The target was the Cyanovirin-N domain-containing protein from Rhizoctonia solani.

Target sequence: MPDLRSFDTCQNMRIKQYNWLVATTTTHSGQEAESEIDLNEFIGMGGVKAYWGGRNLSLFSTHLRMDGTVLQFTMVKMSGPKYDPIIEYEDGSINLKEHIWVDHEGKLVYVS

Starting nanobody (VHH) sequence: EVQLVESGGGLVQAGGSLRLSCVASGINISDDLTAWYRQPPGNERDWVATIRGENYALADSVKGRFTVSRDNAKNTLYLQMNSLEPEDTATYYCWDFNHRIWGQGTLVTVSS

Every structure and binding outcome described here was computed, and none was measured experimentally.

Trial 1 made Asp31Tyr, Leu33Tyr, Asn55Gln and Asn98Thr in the starting nanobody, the initial reference. Asp31 had hydrogen-bonded to target Tyr18, Leu33 had rested on target Leu59 and Thr62, Asn55 had hydrogen-bonded to target Asn19, and Asn98 had grazed target Thr62 and His63. The variant underperformed in silico. It could not be placed reliably on the target, so no contacts explained the loss.

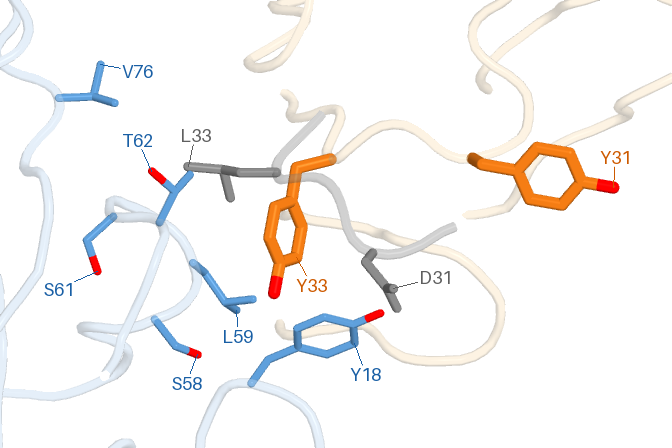
Leu33Tyr and Asp31Tyr near target Tyr18, Leu59 and Thr62, with old side chains gray, new ones orange and target residues blue. Here and below, any dashes link polar atoms that lie close in one sampled model; the description keeps to bonds found in a majority of the models.

Trial 2 combined Ser30Asp, Ala57Leu, Asn98Arg and Arg100Leu. The Ser30 backbone had hydrogen-bonded to target Tyr18 and Arg100 had lain against target Tyr89, while Ala57 and Asn98 made only light contact. The calculation disfavored the set. Its binding geometry was uncertain, and no single mutation could be blamed.

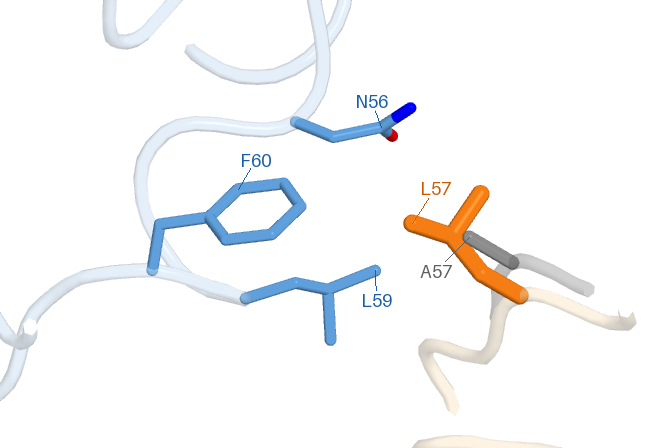
Ala57Leu with target Asn56, Leu59 and Phe60.

Trial 3 changed CDR2 with Gly53Leu and Ala57Gly, where the old residues had brushed target Tyr18 and Leu59, respectively. The pair was inferior by the score and gave no dependable complex. Glycine permits unusual backbone angles, so removing one and adding another may have altered the loop.

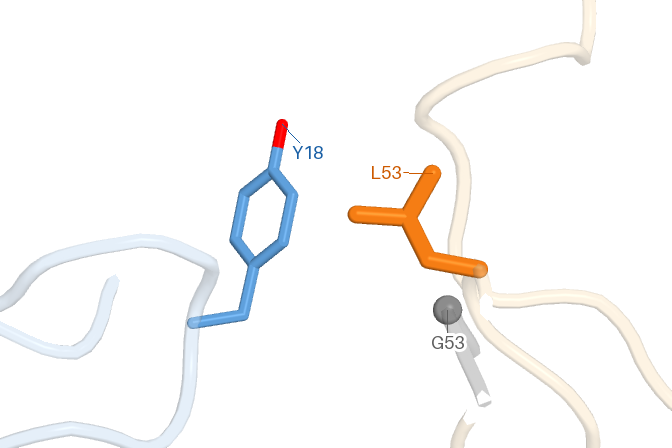
Gly53Leu beside target Tyr18.

Trial 4 paired Gly53Phe, at the edge of target Tyr18, with Asn98Met, at the edge of target Thr62 and His63. The result was expected to be a weaker binder. Its placement was unresolved, leaving it unclear whether either hydrophobic side chain found a partner.

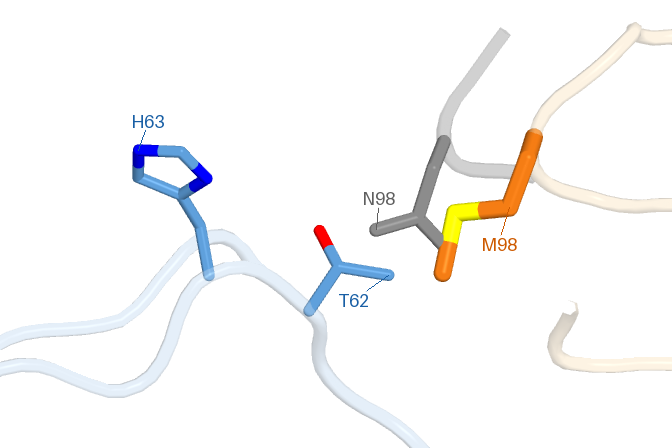
Asn98Met with target Thr62 and His63.

Trial 5 applied only Asp31Tyr and Leu33Tyr, replacing the CDR1 partners of target Tyr18, Leu59 and Thr62. This was computed to be unfavorable, with no reliable structure. The tyrosines were therefore harmful without the other mutations of trial 1, perhaps through excess bulk.

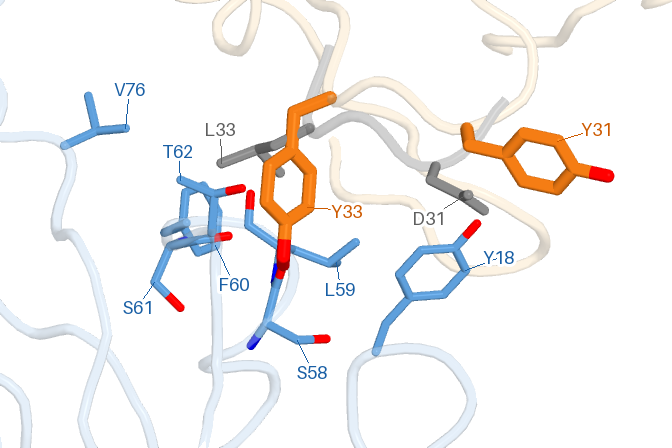
Leu33Tyr and Asp31Tyr with target Tyr18, Leu59, Phe60 and Thr62.

Trial 6 introduced Asp31Asn, Asn55Leu, Asn98Asp and His99Ser. Asp31 and Asn55 had hydrogen-bonded to target Tyr18 and Asn19, respectively, with Asn55 also touching target Leu59. Asn98 had skimmed target Thr62 and His63, and His99 had no lasting partner. The variant outperformed the reference in silico by a wide margin and replaced it.

Leu55 now nestled against target Asn56 and Leu59, Asp98 met target Thr62, and the unchanged Arg52 gained packing and a hydrogen bond at target Ser58, bonding to its backbone. Asn31 only grazed target Tyr18, Ser99 stayed free, and the framework lost a hydrogen bond to target Lys82 and a contact with target Met78. Better seating of CDR2 around target Leu59 plausibly outweighed the lost bonds, although no mutation was isolated.

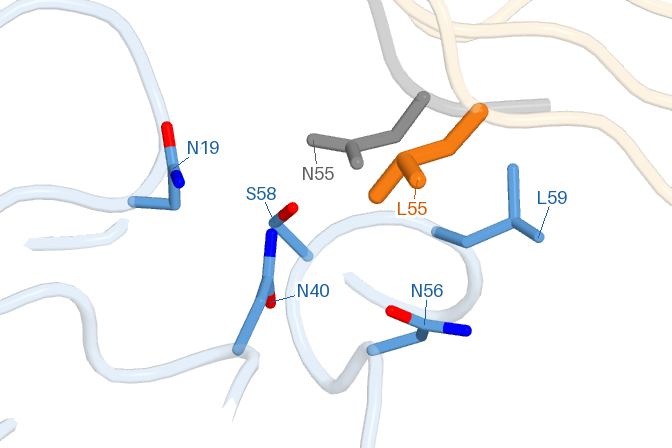
Asn55Leu among target Asn19, Asn56, Ser58 and Leu59.

Trial 7 made Leu33Asn, Thr50Ala, Gly53Ala and Arg100Lys in the new reference. Leu33 had covered target Leu59 and Thr62, Arg100 had leaned on target Tyr89, and the other two were marginal contacts. The calculation strongly disfavored the variant and could not position it with confidence. A polar asparagine facing the target's leucine was one possible cause.

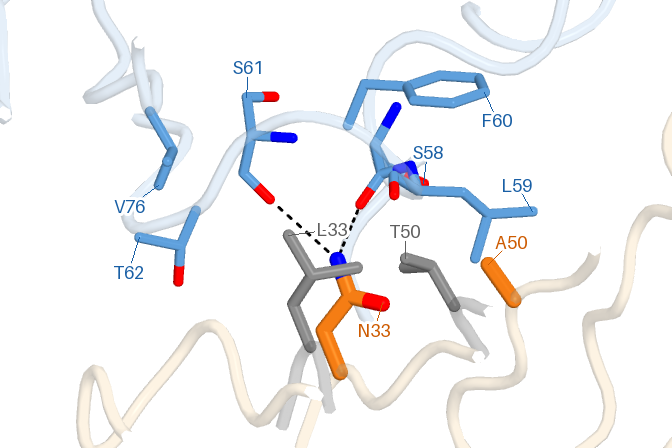
Leu33Asn and Thr50Ala with target Leu59, Phe60 and Thr62.

Trial 8 used Thr50Trp and Ala57Arg to enlarge two residues that had scarcely reached target Leu59. It was far inferior by the score. Yet Trp50 reached target Phe60 and Met78, Arg57 lay on target Leu59, and Asn31 gained target Gln17. These added contacts did not explain the loss, though crowding or a charge beside a hydrophobic patch might have contributed.

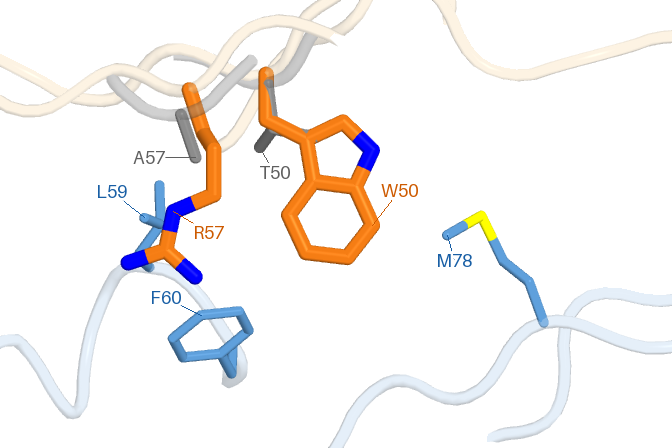
Thr50Trp and Ala57Arg with target Leu59, Phe60 and Met78.

Trial 9 altered CDR3 with Phe97Met and Arg100Lys. Phe97 had contacted target Val76 and Ile87 and made a backbone hydrogen bond to target Tyr89, the partner of Arg100. The pair underperformed in silico. The binder shifted: Met97 spread over target Ser61, Thr62, Met75, Val76 and Tyr89 without that bond, while Lys100 stayed on target Tyr89. Despite gains elsewhere, Arg52 lost target Ser58 and Leu33 lost target Thr62, suggesting that the original pair helped orient the other loops.

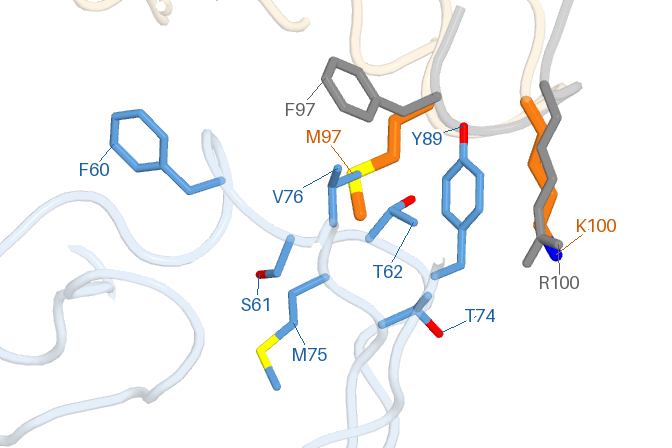
Phe97Met and Arg100Lys with target Thr62, Val76 and Tyr89.

Trial 10 carried Ile51Val and Arg52Leu. Ile51 had only brushed target Leu59, whereas Arg52 had packed against target Tyr18 and Ser58 and hydrogen-bonded to the target backbone at Ser58 and Ser61. A much weaker binder was expected, and no trustworthy complex emerged. Leucine's side chain cannot donate those bonds, making Arg52Leu the likelier cause.

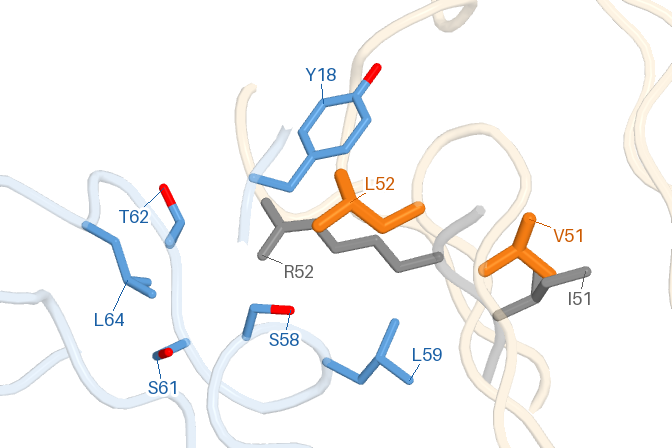
Arg52Leu and Ile51Val with target Tyr18, Ser58, Leu59 and Ser61.

Trial 11 comprised Leu33Phe, Leu55Trp, Tyr56Val and Arg100Tyr. Both leucines had pressed on target Leu59, which Tyr56 grazed, and Arg100 had met target Tyr89. The set was computed to be highly unfavorable. Three new aromatic side chains may have overfilled the interface, but the geometry was too uncertain to tell.

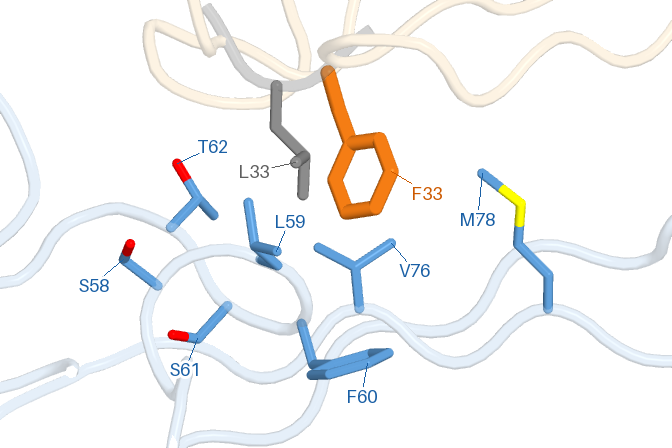
Leu33Phe with target Leu59, Thr62 and Val76.

Trial 12 made Leu55Gly and the reversion Asp98Asn. Leu55 had touched target Asn56 and Leu59, and Asp98 had touched target Thr62. The calculation disfavored the pair. Gly55 held no stable contact, Asn98 merely skimmed target His63, and the binder moved, trading several packing contacts for others. This suggested that at least one of Leu55 and Asp98 had contributed to the gain in trial 6.

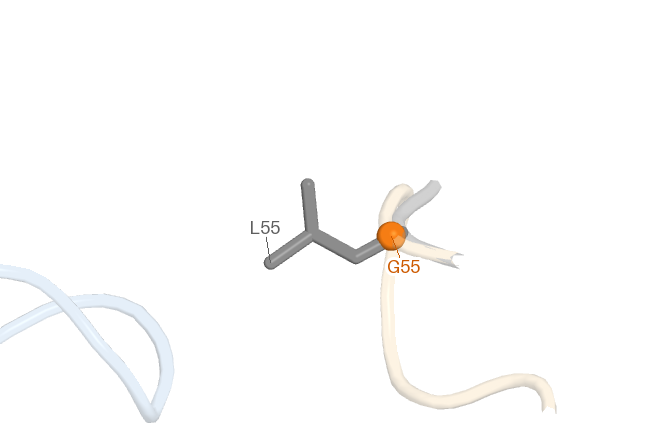
Leu55Gly, with the old binder superimposed on the new pose.

Trial 13 tested Asn31Phe and Asp98Tyr, replacing a faint contact with target Tyr18 and a firmer one with target Thr62. By the score, the variant was inferior. Phe31 packed against target Tyr18, but Tyr98 only brushed target His63 and Tyr89, and Leu33 also let go of target Thr62. Uncovering that threonine may have cost more than the aromatic contact returned.

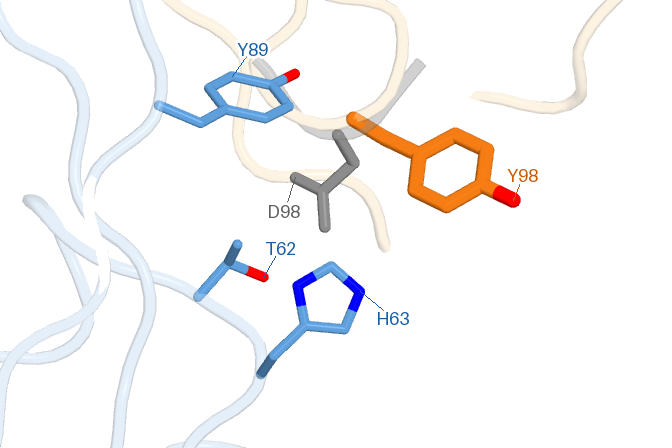
Asp98Tyr with target Thr62, His63 and Tyr89.

Trial 14 combined Arg52Thr, Phe97Met, Asp98Asn and Arg100Phe. Arg52 had bonded to the target backbone, and the three CDR3 residues had covered target Thr62, Val76, Ile87 and Tyr89. The variant underperformed severely in silico and had no well-defined placement. Disturbing both loops together probably removed too much support.

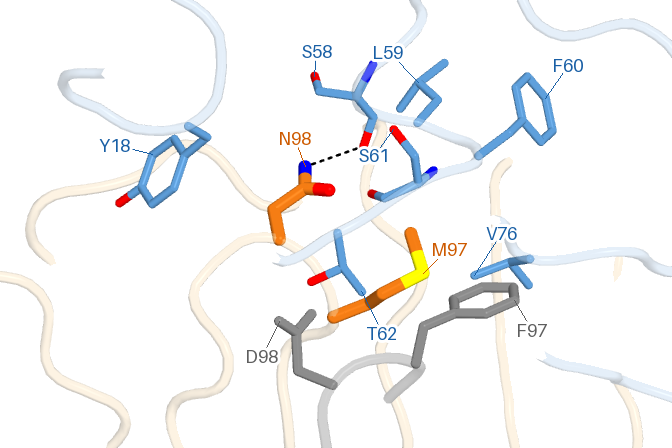
Phe97Met and Asp98Asn with target Ser61, Thr62 and Val76.

Trial 15 reworked CDR2 through Thr50Val, Arg52Leu, Gly53Arg and Tyr56His. Only Arg52 had been closely engaged, the others lightly touching target Leu59 or Tyr18. This design was expected to bind far more weakly. Its contacts could not be assigned, but the result again fitted a need for the arginine's hydrogen bonds.

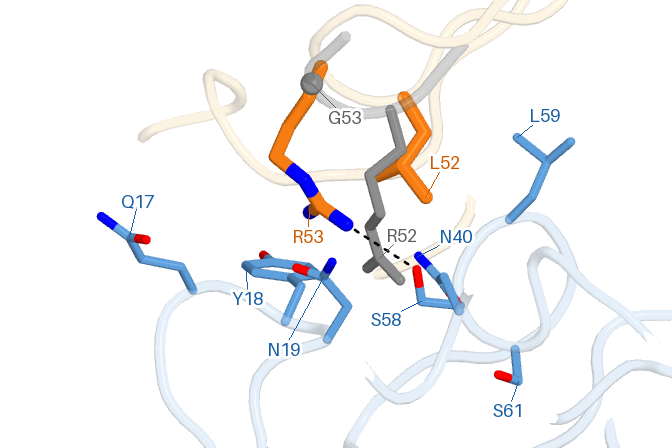
Arg52Leu and Gly53Arg with target Tyr18, Ser58 and Ser61.

Trial 16 paired Asp32His with Ala57Leu. Asp32 had no persistent target contact, and Ala57 had just reached target Leu59. The variant was superior by the score and became the reference. Leu57 lay against target Leu59 and Phe60, while His32 remained unengaged. Elsewhere, Asn31 gained target Gln17 and Arg45 lost target Pro85. Fuller coverage of the hydrophobic patch was the likely benefit, though an indirect effect of His32 remained possible. Ala57Leu had also been in the disfavored trial 2, so any benefit apparently depended on the surrounding sequence.

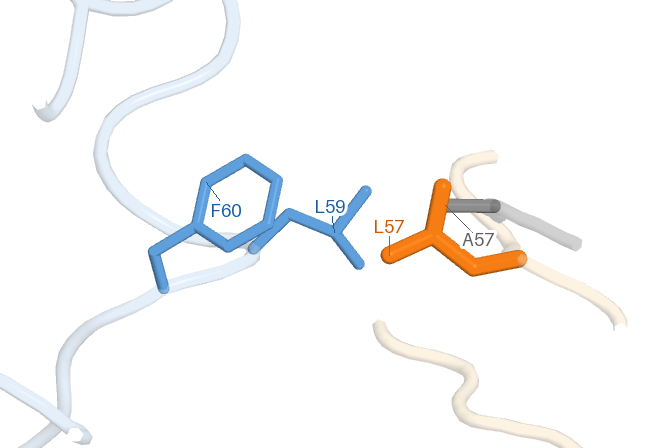
Ala57Leu with target Leu59 and Phe60.

Trial 17 made Arg52His, Tyr56Phe, Leu57Thr and Asp98Arg in that reference. Arg52 had bonded to target Ser58 and Ser61, Tyr56 had grazed target Leu59, Leu57 had covered target Leu59 and Phe60, and Asp98 had met target Thr62. The calculation heavily disfavored the set and left its orientation unsettled. Shorter reach at 52, less hydrophobic surface at 57 and charge reversal at 98 were all plausible causes.

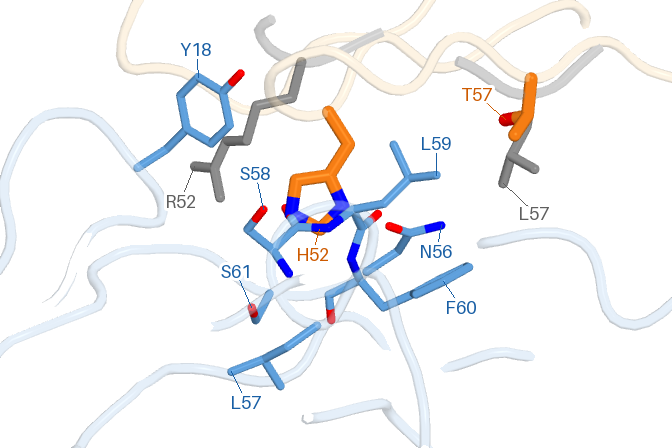
Arg52His and Leu57Thr, overlaid on the earlier design's pose, with target Tyr18, Ser58, Leu59 and Phe60.

Trial 18 introduced Phe97Ala and Arg100Asp. Both old residues had rested on target Tyr89, and Phe97 also on target Val76. The pair was computed to be very unfavorable. Ala97 kept the backbone hydrogen bond to target Tyr89 but lost the packing, while Asp100 still touched that tyrosine. New hydrogen bonds from Glu54 to target Tyr18 and from Asp98 to target Thr62 apparently could not offset the missing ring, the reversed charge, or both.

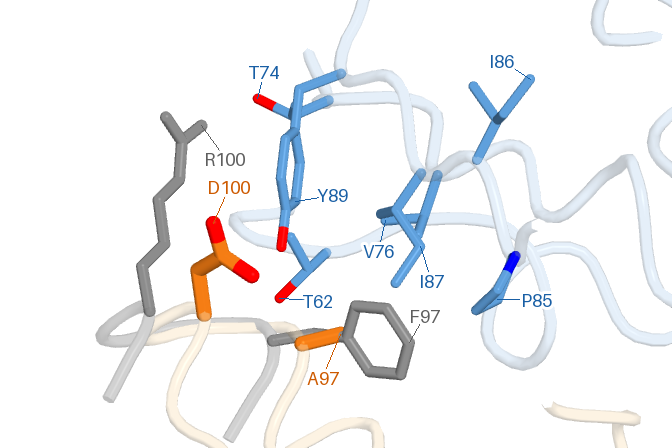
Phe97Ala and Arg100Asp with target Val76, Ile87 and Tyr89.

The best design came from trial 16 and carried Asp31Asn, Asp32His, Asn55Leu, Ala57Leu, Asn98Asp and His99Ser. It far outperformed the starting nanobody in silico, with moderate confidence in its predicted interface.

Final sequence: EVQLVESGGGLVQAGGSLRLSCVASGINISNHLTAWYRQPPGNERDWVATIRGELYLLADSVKGRFTVSRDNAKNTLYLQMNSLEPEDTATYYCWDFDSRIWGQGTLVTVSS

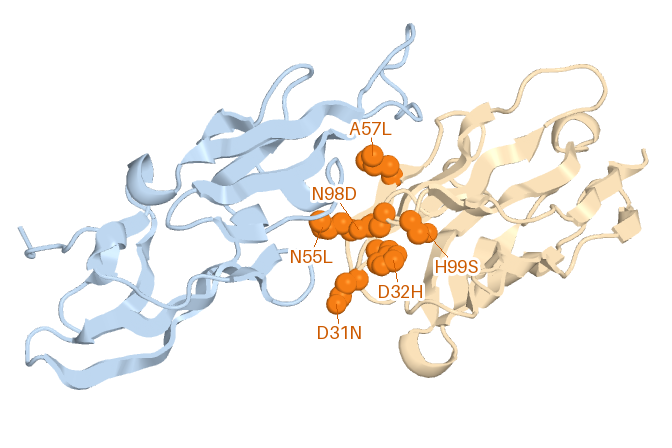
The final complex, with the target pale blue, the binder pale orange and side chains that differ from the start as orange spheres.

Overall, the predictions favored medium-sized aliphatic side chains around target Leu59 and Phe60, supplied by binder Leu33, Leu55 and Leu57. They also favored a long hydrogen-bond donor, Arg52, reaching the target backbone at Ser58 and Ser61. In CDR3, the preferred residues were aromatic Phe97 on target Val76 and Tyr89, compact Asp98 on target Thr62, and Arg100 along target Tyr89. Asn31 met target Gln17 and Tyr18. Binder Tyr37, Trp95 and Trp102 surrounded target Ile87, and Trp47 met target Asp84 and Pro85, but these four aromatics were never varied.

The predictions disfavored designs that replaced binder Arg52, Phe97 or Arg100, put aromatics at 33 or 55, put polar residues at 33 or 57, or changed Thr50 or Gly53. Extra contacts alone did not ensure a gain. Because mutations always came in groups, each positional preference remained an inference.